Client: Which surface of the DUF721 domain-containing protein does this nanobody cover?

The target is: MEPIAEIIRRVLSRKGLEKGIKEAEVLGKWPQIAGTVLANHAEAVAIEKGILFLRVMDSAWRNELSLLSEELIKKINDDFGEKRVNRIHLI

The starting nanobody is: EVQLQASGGGLVQPGGSLRLSCAASGIPFSKYLMSWYRQAPGKQREVVATIGISGFTNYQDSVEGRFTISRDMAKNTVYLQMNSLKPEDTAVYFCNALSVLNEDDNYWGQGTQVTVSS

Here is the predicted structure of the unmutated complex.
């Protein structure tokens, strides 16, 4: 009979891989979700624990994005039909 | 119904000044990226000045230091103060409202003619 610990490890490994795939989908769809204007000023570089990291090249657009953060999170999650992002961090 | 009403154009001598106005109805301009564009005869329409939701401004190199974009929140109106006008500034000027997050929300006003000549 297979040890319970081995079964648990297998389940957790699948969930970890599945979660990583879902987060990578957000990065891949960033230009489409963000639209042309925002994508030209911000690059999606990583997702960690529901935090989307955006590299923003100028300070004016950092301020602009900070005002749009909640709406942007909603737009991303609505596009996927589930919660993928809970916070945006500007680099 | 969204309407952008641009006005304030006219004929002016080189070195003169004009102030353009763009009154918006049907949208709160505070939620939109507001820009002035211009189109000279035989040329493509080009962005001149932009004011963002945060209040940041950006200018085409050829007008920086001479033109100032601003807004009046109470009047839902965007302005373009144009100083030290040159013949090269002669064009039809258009105002534009664009939602950063929803690019289908892209509205244009009718143009107002600016002519700079001796």
């Amino acid at each position: 009979m297979e040890p319970i610990a081995e079964i648990i490890r297998r389940v957790l490994s699948r969930k970890g891989l599945e979660k990583g795939i879902k987060e990578a989908e957000v990065l891949g769809k960033w230009p489409q979700i963000a639209g042309t204007v925002l994508a030209n000023h911000a690059e999606a570089v990583a997702i960690e624990k529901g935090i989307l990291f955006l590299r923003v090249m100028d300070s004016a657009w950092r301020n602009e994005l900070s005002l749009l953060s909640e709406e942007l999170i909603k737009k991303i999650n609505d596009d996927f039909g589930e919660k993928r992002v809970n916070r945006i961090h500007l680099i | 119904e969204v309407q952008l009403q641009a006005s304030g154009g006219g004929l002016v001598q080189p070195g003169g000044s004009l102030r353009l106005s763009c009154a918006a109805s049907g949208i709160p301009f505070s939620k939109y990226l507001m820009s002035w564009y211009r189109q000279a005869p035989g040329k493509q329409r080009e962005v001149v000045a932009t004011i963002g939701i945060s209040g940041f401004t950006n200018y085409q190199d050829s007008v920086e230091g001479r033109f100032t974009i601003s807004r009046d929140m109470a009047k839902n109106t965007v302005y373009l103060q144009m100083n030290s006008l040159k013949p090269e500034d002669t064009a039809v000027y258009f105002c534009n409202a664009l939602s950063v997050l929803n690019e289908d929300d892209n509205y244009w006003g009718q143009g107002t003619q600016v002519t700079v000549s001796s």

Consultant: A mostly helical patch, where the target's hydrophobic Leu38, Trp61, Leu68 and Leu72 lie among the polar Thr36, Glu64 and Lys75. The binder's CDR2 gathers around target Glu64, while CDR3 reaches from target Thr36 to Lys75. Every structure and binding effect here is computed, not measured. Numbering runs sequentially along each chain, not by an antibody scheme.

Client: If the binder carried Phe56→Trp, would binding suffer?

Consultant: Yes, predicted binding suffers, so the starting design remains the incumbent, our best so far. Phe56 in CDR2 rests against target Ala60, Trp61 and Glu64. Tryptophan keeps those contacts and adds a hydrogen bond to Glu64, so the contacts don't explain the loss; perhaps the larger ring fits less comfortably.

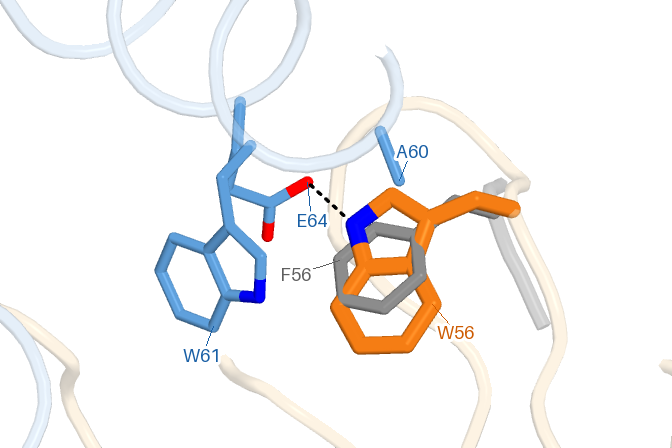
Phe56→Trp, with the old side chain gray, the new one orange, and target Ala60, Trp61 and Glu64 blue. Dashes in these pictures mark polar contacts in a single prediction; the text goes by what most predictions agree on, which may be fewer bonds.

Client: Is Gly52→Ser an improvement over the incumbent?

Consultant: No, it's predicted to be a large step backward. Gly52 in CDR2 only grazes target Glu64, and the serine variant cannot be placed reliably. The loop may depend on a backbone shape that glycine adopts more easily.

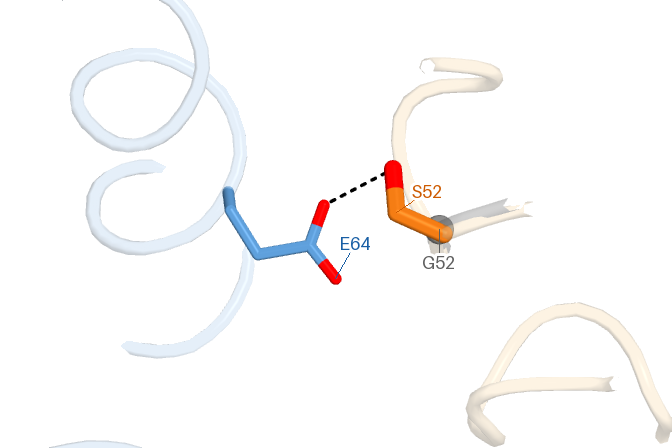
Gly52→Ser beside target Glu64.

Client: Does Ser54→Gly/Leu101→Tyr strengthen or weaken the complex?

Consultant: It greatly weakens the modelled complex. Ser54 in CDR2 touches target Asn63 and hydrogen-bonds to Glu64 through both backbone and side chain. Leu101 in CDR3 lies against target Leu68, Glu71 and Leu72, its backbone bonding to Lys75. The variant has no dependable binding geometry, and neither substitution can be blamed alone.

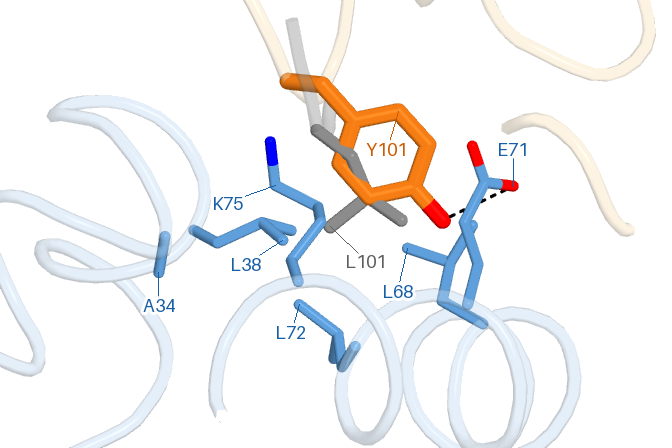
Leu101→Tyr among target Leu38, Leu68, Glu71, Leu72 and Lys75.

Client: Does Ile53→Leu/Leu101→Met improve complementarity at the interface?

Consultant: No, computed binding worsens. In CDR2, Leu53 preserves isoleucine's packing against target Glu64 and Leu68 and its backbone bond to Glu64. Met101 keeps leucine's contacts and also leans on target Lys75, while binder Glu103 loses touch with target Gly35. Both substitutions remain hydrophobic, so shape may matter, but their effects cannot be separated.

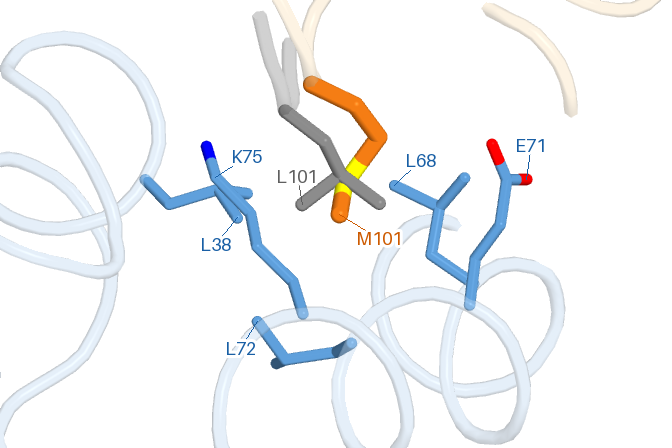
Leu101→Met with target Leu38, Leu68, Glu71, Leu72 and Lys75.

Client: Assuming the Leu33→Phe variant were built, would it beat the incumbent?

Consultant: Probably not; it is expected to fall far short. Leu33 in CDR1 just brushes target Trp61 and Glu64, and with phenylalanine no convincing arrangement emerges. A light contact evidently need not mean there is room for a ring.

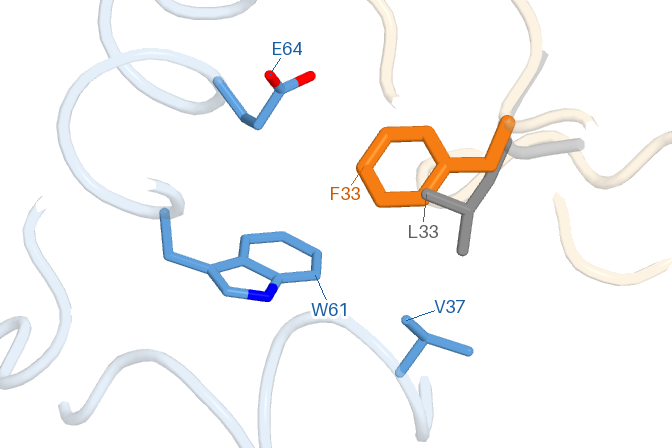
Leu33→Phe near target Val37, Trp61 and Glu64.

Client: What do you predict for complex formation with Glu103→Tyr?

Consultant: It is predicted to be strongly disfavoured. Glu103 in CDR3 sits against target Gly35 and hydrogen-bonds to the backbone and side chain of Thr36. The variant's placement is uncertain. A carboxylate suits the exposed backbone amides at the start of a helix, a role tyrosine probably fills poorly.

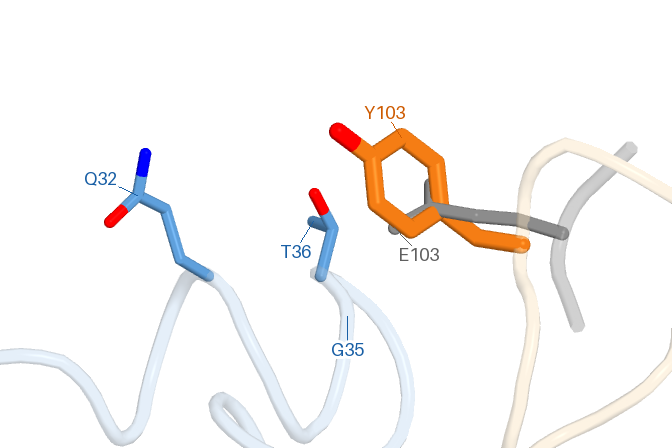
Glu103→Tyr beside target Gln32, Gly35 and Thr36.

Client: Would binding suffer with Asn58→Arg?

Consultant: No, predicted binding actually improves. Asn58 in CDR2 has no lasting contact with the target, whereas the longer, positively charged arginine forms a salt bridge with the target's Asp58, in a loop. That new pairing plausibly explains the gain, and this variant becomes the incumbent.

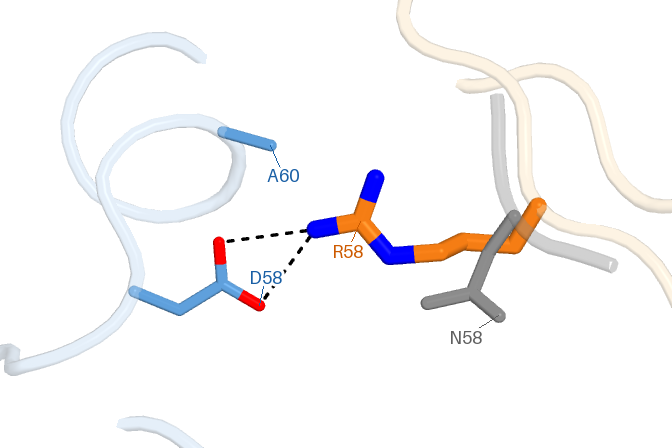
Binder Asn58→Arg with target Asp58 and Ala60.

Client: Is Ser54→Arg an improvement on that incumbent?

Consultant: No, the prediction is a major setback. Serine's contacts with target Asn63 and Glu64 give way to a complex with no trustworthy geometry. Although arginine complements the charge of Glu64, it is probably too bulky where the loop runs so close to the helix.

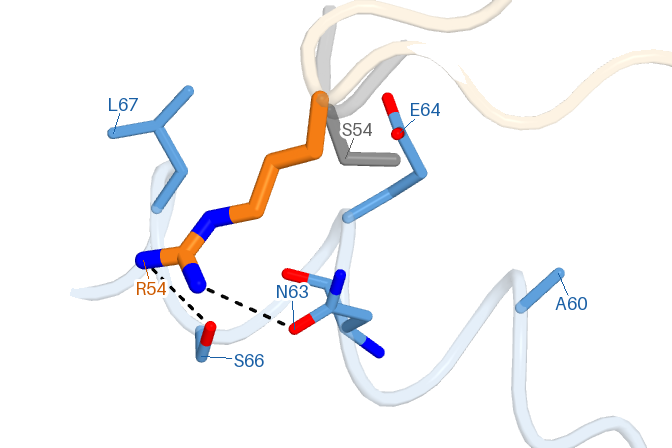
Ser54→Arg near target Ala60, Asn63, Glu64, Ser66 and Leu67.

Client: Does Leu101→Asp make the complex stronger or weaker?

Consultant: Much weaker, as modelled. Leucine covers target Leu68 and Leu72, while the aspartate variant finds no reliable seat. Putting a negative charge against those leucines and beside target Glu71 likely costs more than nearby Lys75 could repay.

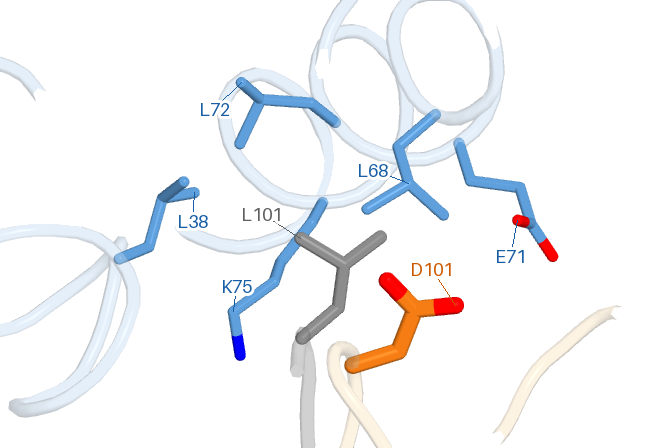
Leu101→Asp, laid onto the earlier design's pose, with target Leu38, Leu68, Glu71, Leu72 and Lys75.

Client: Does Leu33→Trp give a better fit to the target?

Consultant: No, predicted binding worsens sharply. In the incumbent, Leu33 rests on target Trp61. Tryptophan retains that contact and hydrogen-bonds to target Glu64, but binder Ile53, Ser54 and Val100 lose their packing against target Glu64, Asn63 and Leu68, respectively. Taken with phenylalanine, this suggests that bulk here unsettles the surrounding interface.

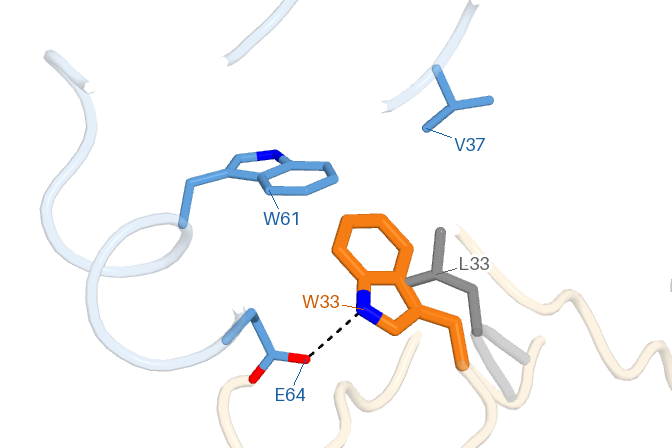
Leu33→Trp with target Val37, Trp61 and Glu64.

Client: Would a Phe56→Tyr variant outdo the incumbent?

Consultant: Probably not; its computed binding is far poorer. The ring still meets target Ala60 and Glu64, but trades packing against Trp61 for a hydrogen bond to it. Binder Ile53 also loses packing against Glu64. New contacts from binder Lys31 to target Glu71, and from binder Leu98 and Val100 to target Val37, don't compensate. As with tryptophan, this site seems to prefer a plain, nonpolar ring.

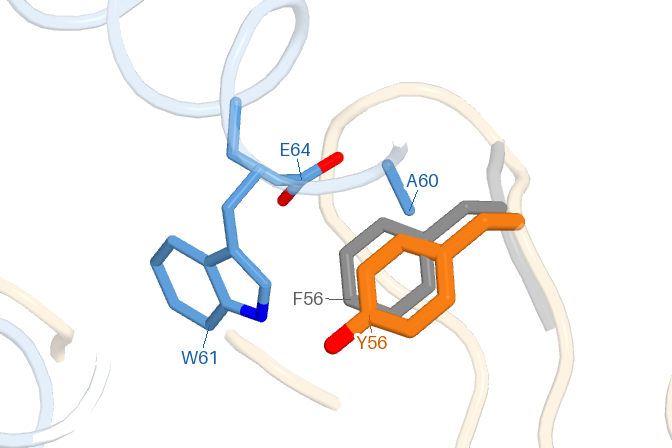
Phe56→Tyr against target Ala60, Trp61 and Glu64.

Client: What is the forecast for complex formation with Ile53→Met?

Consultant: It is predicted to be favoured, and Met53 joins Arg58 in the incumbent. Methionine makes the same backbone bond to target Glu64 and touches the same Glu64 and Leu68, so the contacts leave the gain unexplained. Its flexible, unbranched chain may settle more easily against the helix.

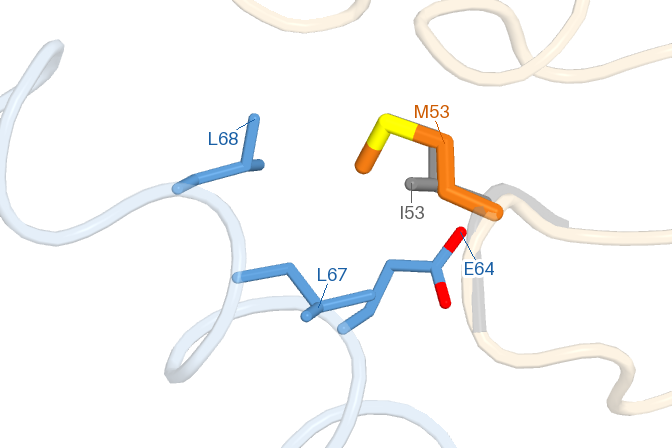
Ile53→Met beside target Glu64, Leu67 and Leu68.

Client: If Ser54→Ala were made, would binding suffer?

Consultant: No, it is expected to hold steady, and the incumbent stays. Alanine gives up the side-chain hydrogen bond to target Glu64 but packs against it, keeping the backbone bond and the Asn63 contact. Binder Gly55 gains a backbone bond to Glu64, binder Met53 reaches target Trp61, and binder Lys31 forms a salt bridge with target Glu71. The hydroxyl appears replaceable.

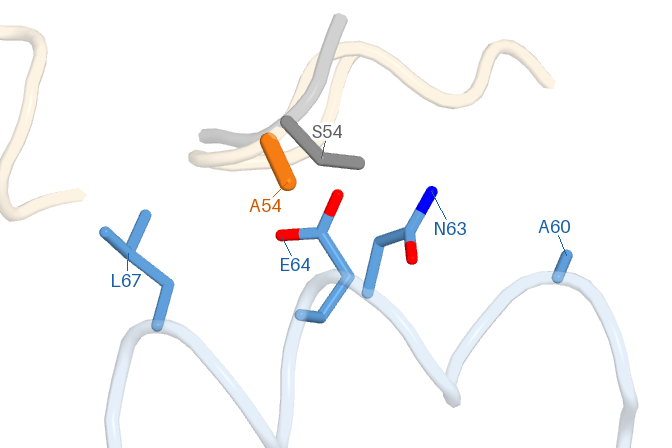
Ser54→Ala with target Ala60, Asn63, Glu64 and Leu67.

Client: Is Phe29→Val/Ser54→Ala an improvement over the incumbent?

Consultant: Yes, a predicted improvement, and both substitutions carry forward. Ala54 again nestles against target Asn63 and Glu64, and binder Gly55 again bonds to Glu64. Since alanine alone is neutral, Val29 seems to make the difference, at least in this pairing. Yet neither phenylalanine nor valine at this CDR1 position steadily touches the target, so the effect may be indirect.

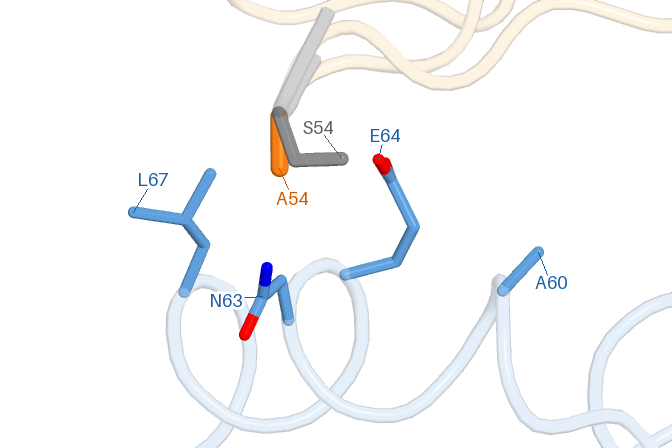
Ser54→Ala in the paired variant, near target Ala60, Asn63, Glu64 and Leu67.

Client: Does Phe56→Ala strengthen or weaken the complex?

Consultant: It weakens the predicted complex severely. Ala56 makes a backbone hydrogen bond to target Glu64, but the ring's packing against Ala60, Trp61 and Glu64 is gone. A methyl group presumably cannot cover that surface.

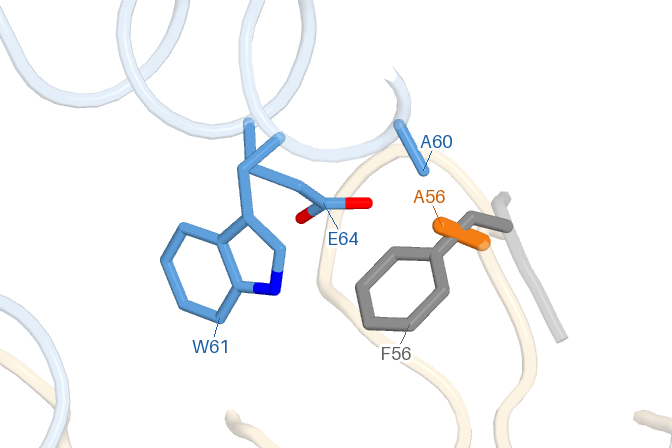
Phe56→Ala beside target Ala60, Trp61 and Glu64.

Client: Does Ser99→Asn improve complementarity?

Consultant: Yes, modelled binding improves, making this the incumbent. Neither side chain at this CDR3 position holds a contact with the target. Elsewhere, binder Phe56 gains a backbone bond to target Glu64, while binder Val100 leaves target Trp61. The loops may be adjusting, but the contacts offer no direct explanation.

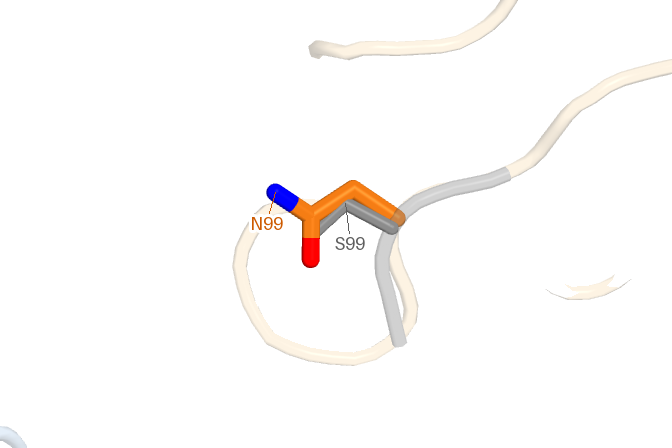
Ser99→Asn, with no target residue close enough to draw.

Client: Assuming Gly52→Leu/Asp105→Leu were built, would it beat the incumbent?

Consultant: Probably not; it is predicted to fall short. Leu52 presses against target Ala60, Trp61 and Glu64, where glycine hardly reaches, while position 105 in CDR3 has no steady contact either way. Added packing includes binder Phe56 on target Asn63 and binder Leu98 on target Val37. However, binder Ala54 loses its packing against Asn63 and Glu64, and binder Gly55 its bond to Glu64. Leucine may displace CDR2, though the two substitutions aren't tested separately.

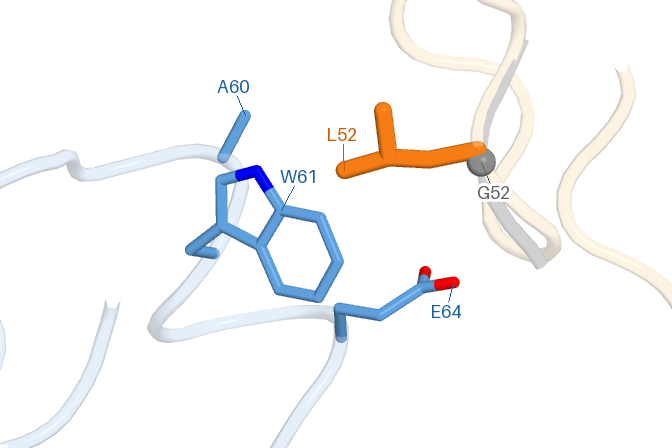
Gly52→Leu with target Ala60, Trp61 and Glu64.

Client: Which design comes out best overall?

Consultant: The one carrying Phe29→Val/Ile53→Met/Ser54→Ala/Asn58→Arg/Ser99→Asn. It is predicted to bind far better than the start, with a confidently modelled interface.

Its sequence is: EVQLQASGGGLVQPGGSLRLSCAASGIPVSKYLMSWYRQAPGKQREVVATIGMAGFTRYQDSVEGRFTISRDMAKNTVYLQMNSLKPEDTAVYFCNALNVLNEDDNYWGQGTQVTVSS

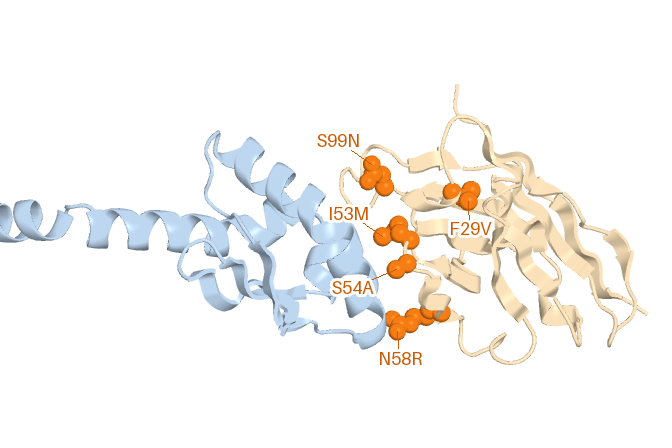
The whole final complex, with the target pale blue, the binder pale orange and side chains that differ from the start as orange spheres.

Client: So what does this target want from a binder?

Consultant: The predictions favour a CDR2 whose backbone, from positions 53 to 56, hydrogen-bonds to target Glu64. They prefer glycine at binder position 52, methionine at 53 against target Leu68, and a small alanine or serine at 54. Binder Phe56 covers target Ala60 and Trp61, and binder Arg58 pairs with target Asp58.

Beyond CDR2, they favour binder Leu33 on target Trp61, hydrophobic Val100 on target Val37 and Leu38, Leu101 on target Leu68 and Glu71, and the Glu103 carboxylate at target Thr36 and Val37. Binder Val29 and Asn99 appear to help indirectly.

They argue against aromatic bulk at binder position 33, serine at 52, arginine at 54, aspartate at 101, tyrosine at 103, and either shrinking the side chain at 56 or giving it a larger, more polar ring. At 33 and 56, variants that gain a hydrogen bond still have poorer predicted binding, so preserving the fit appears to come first.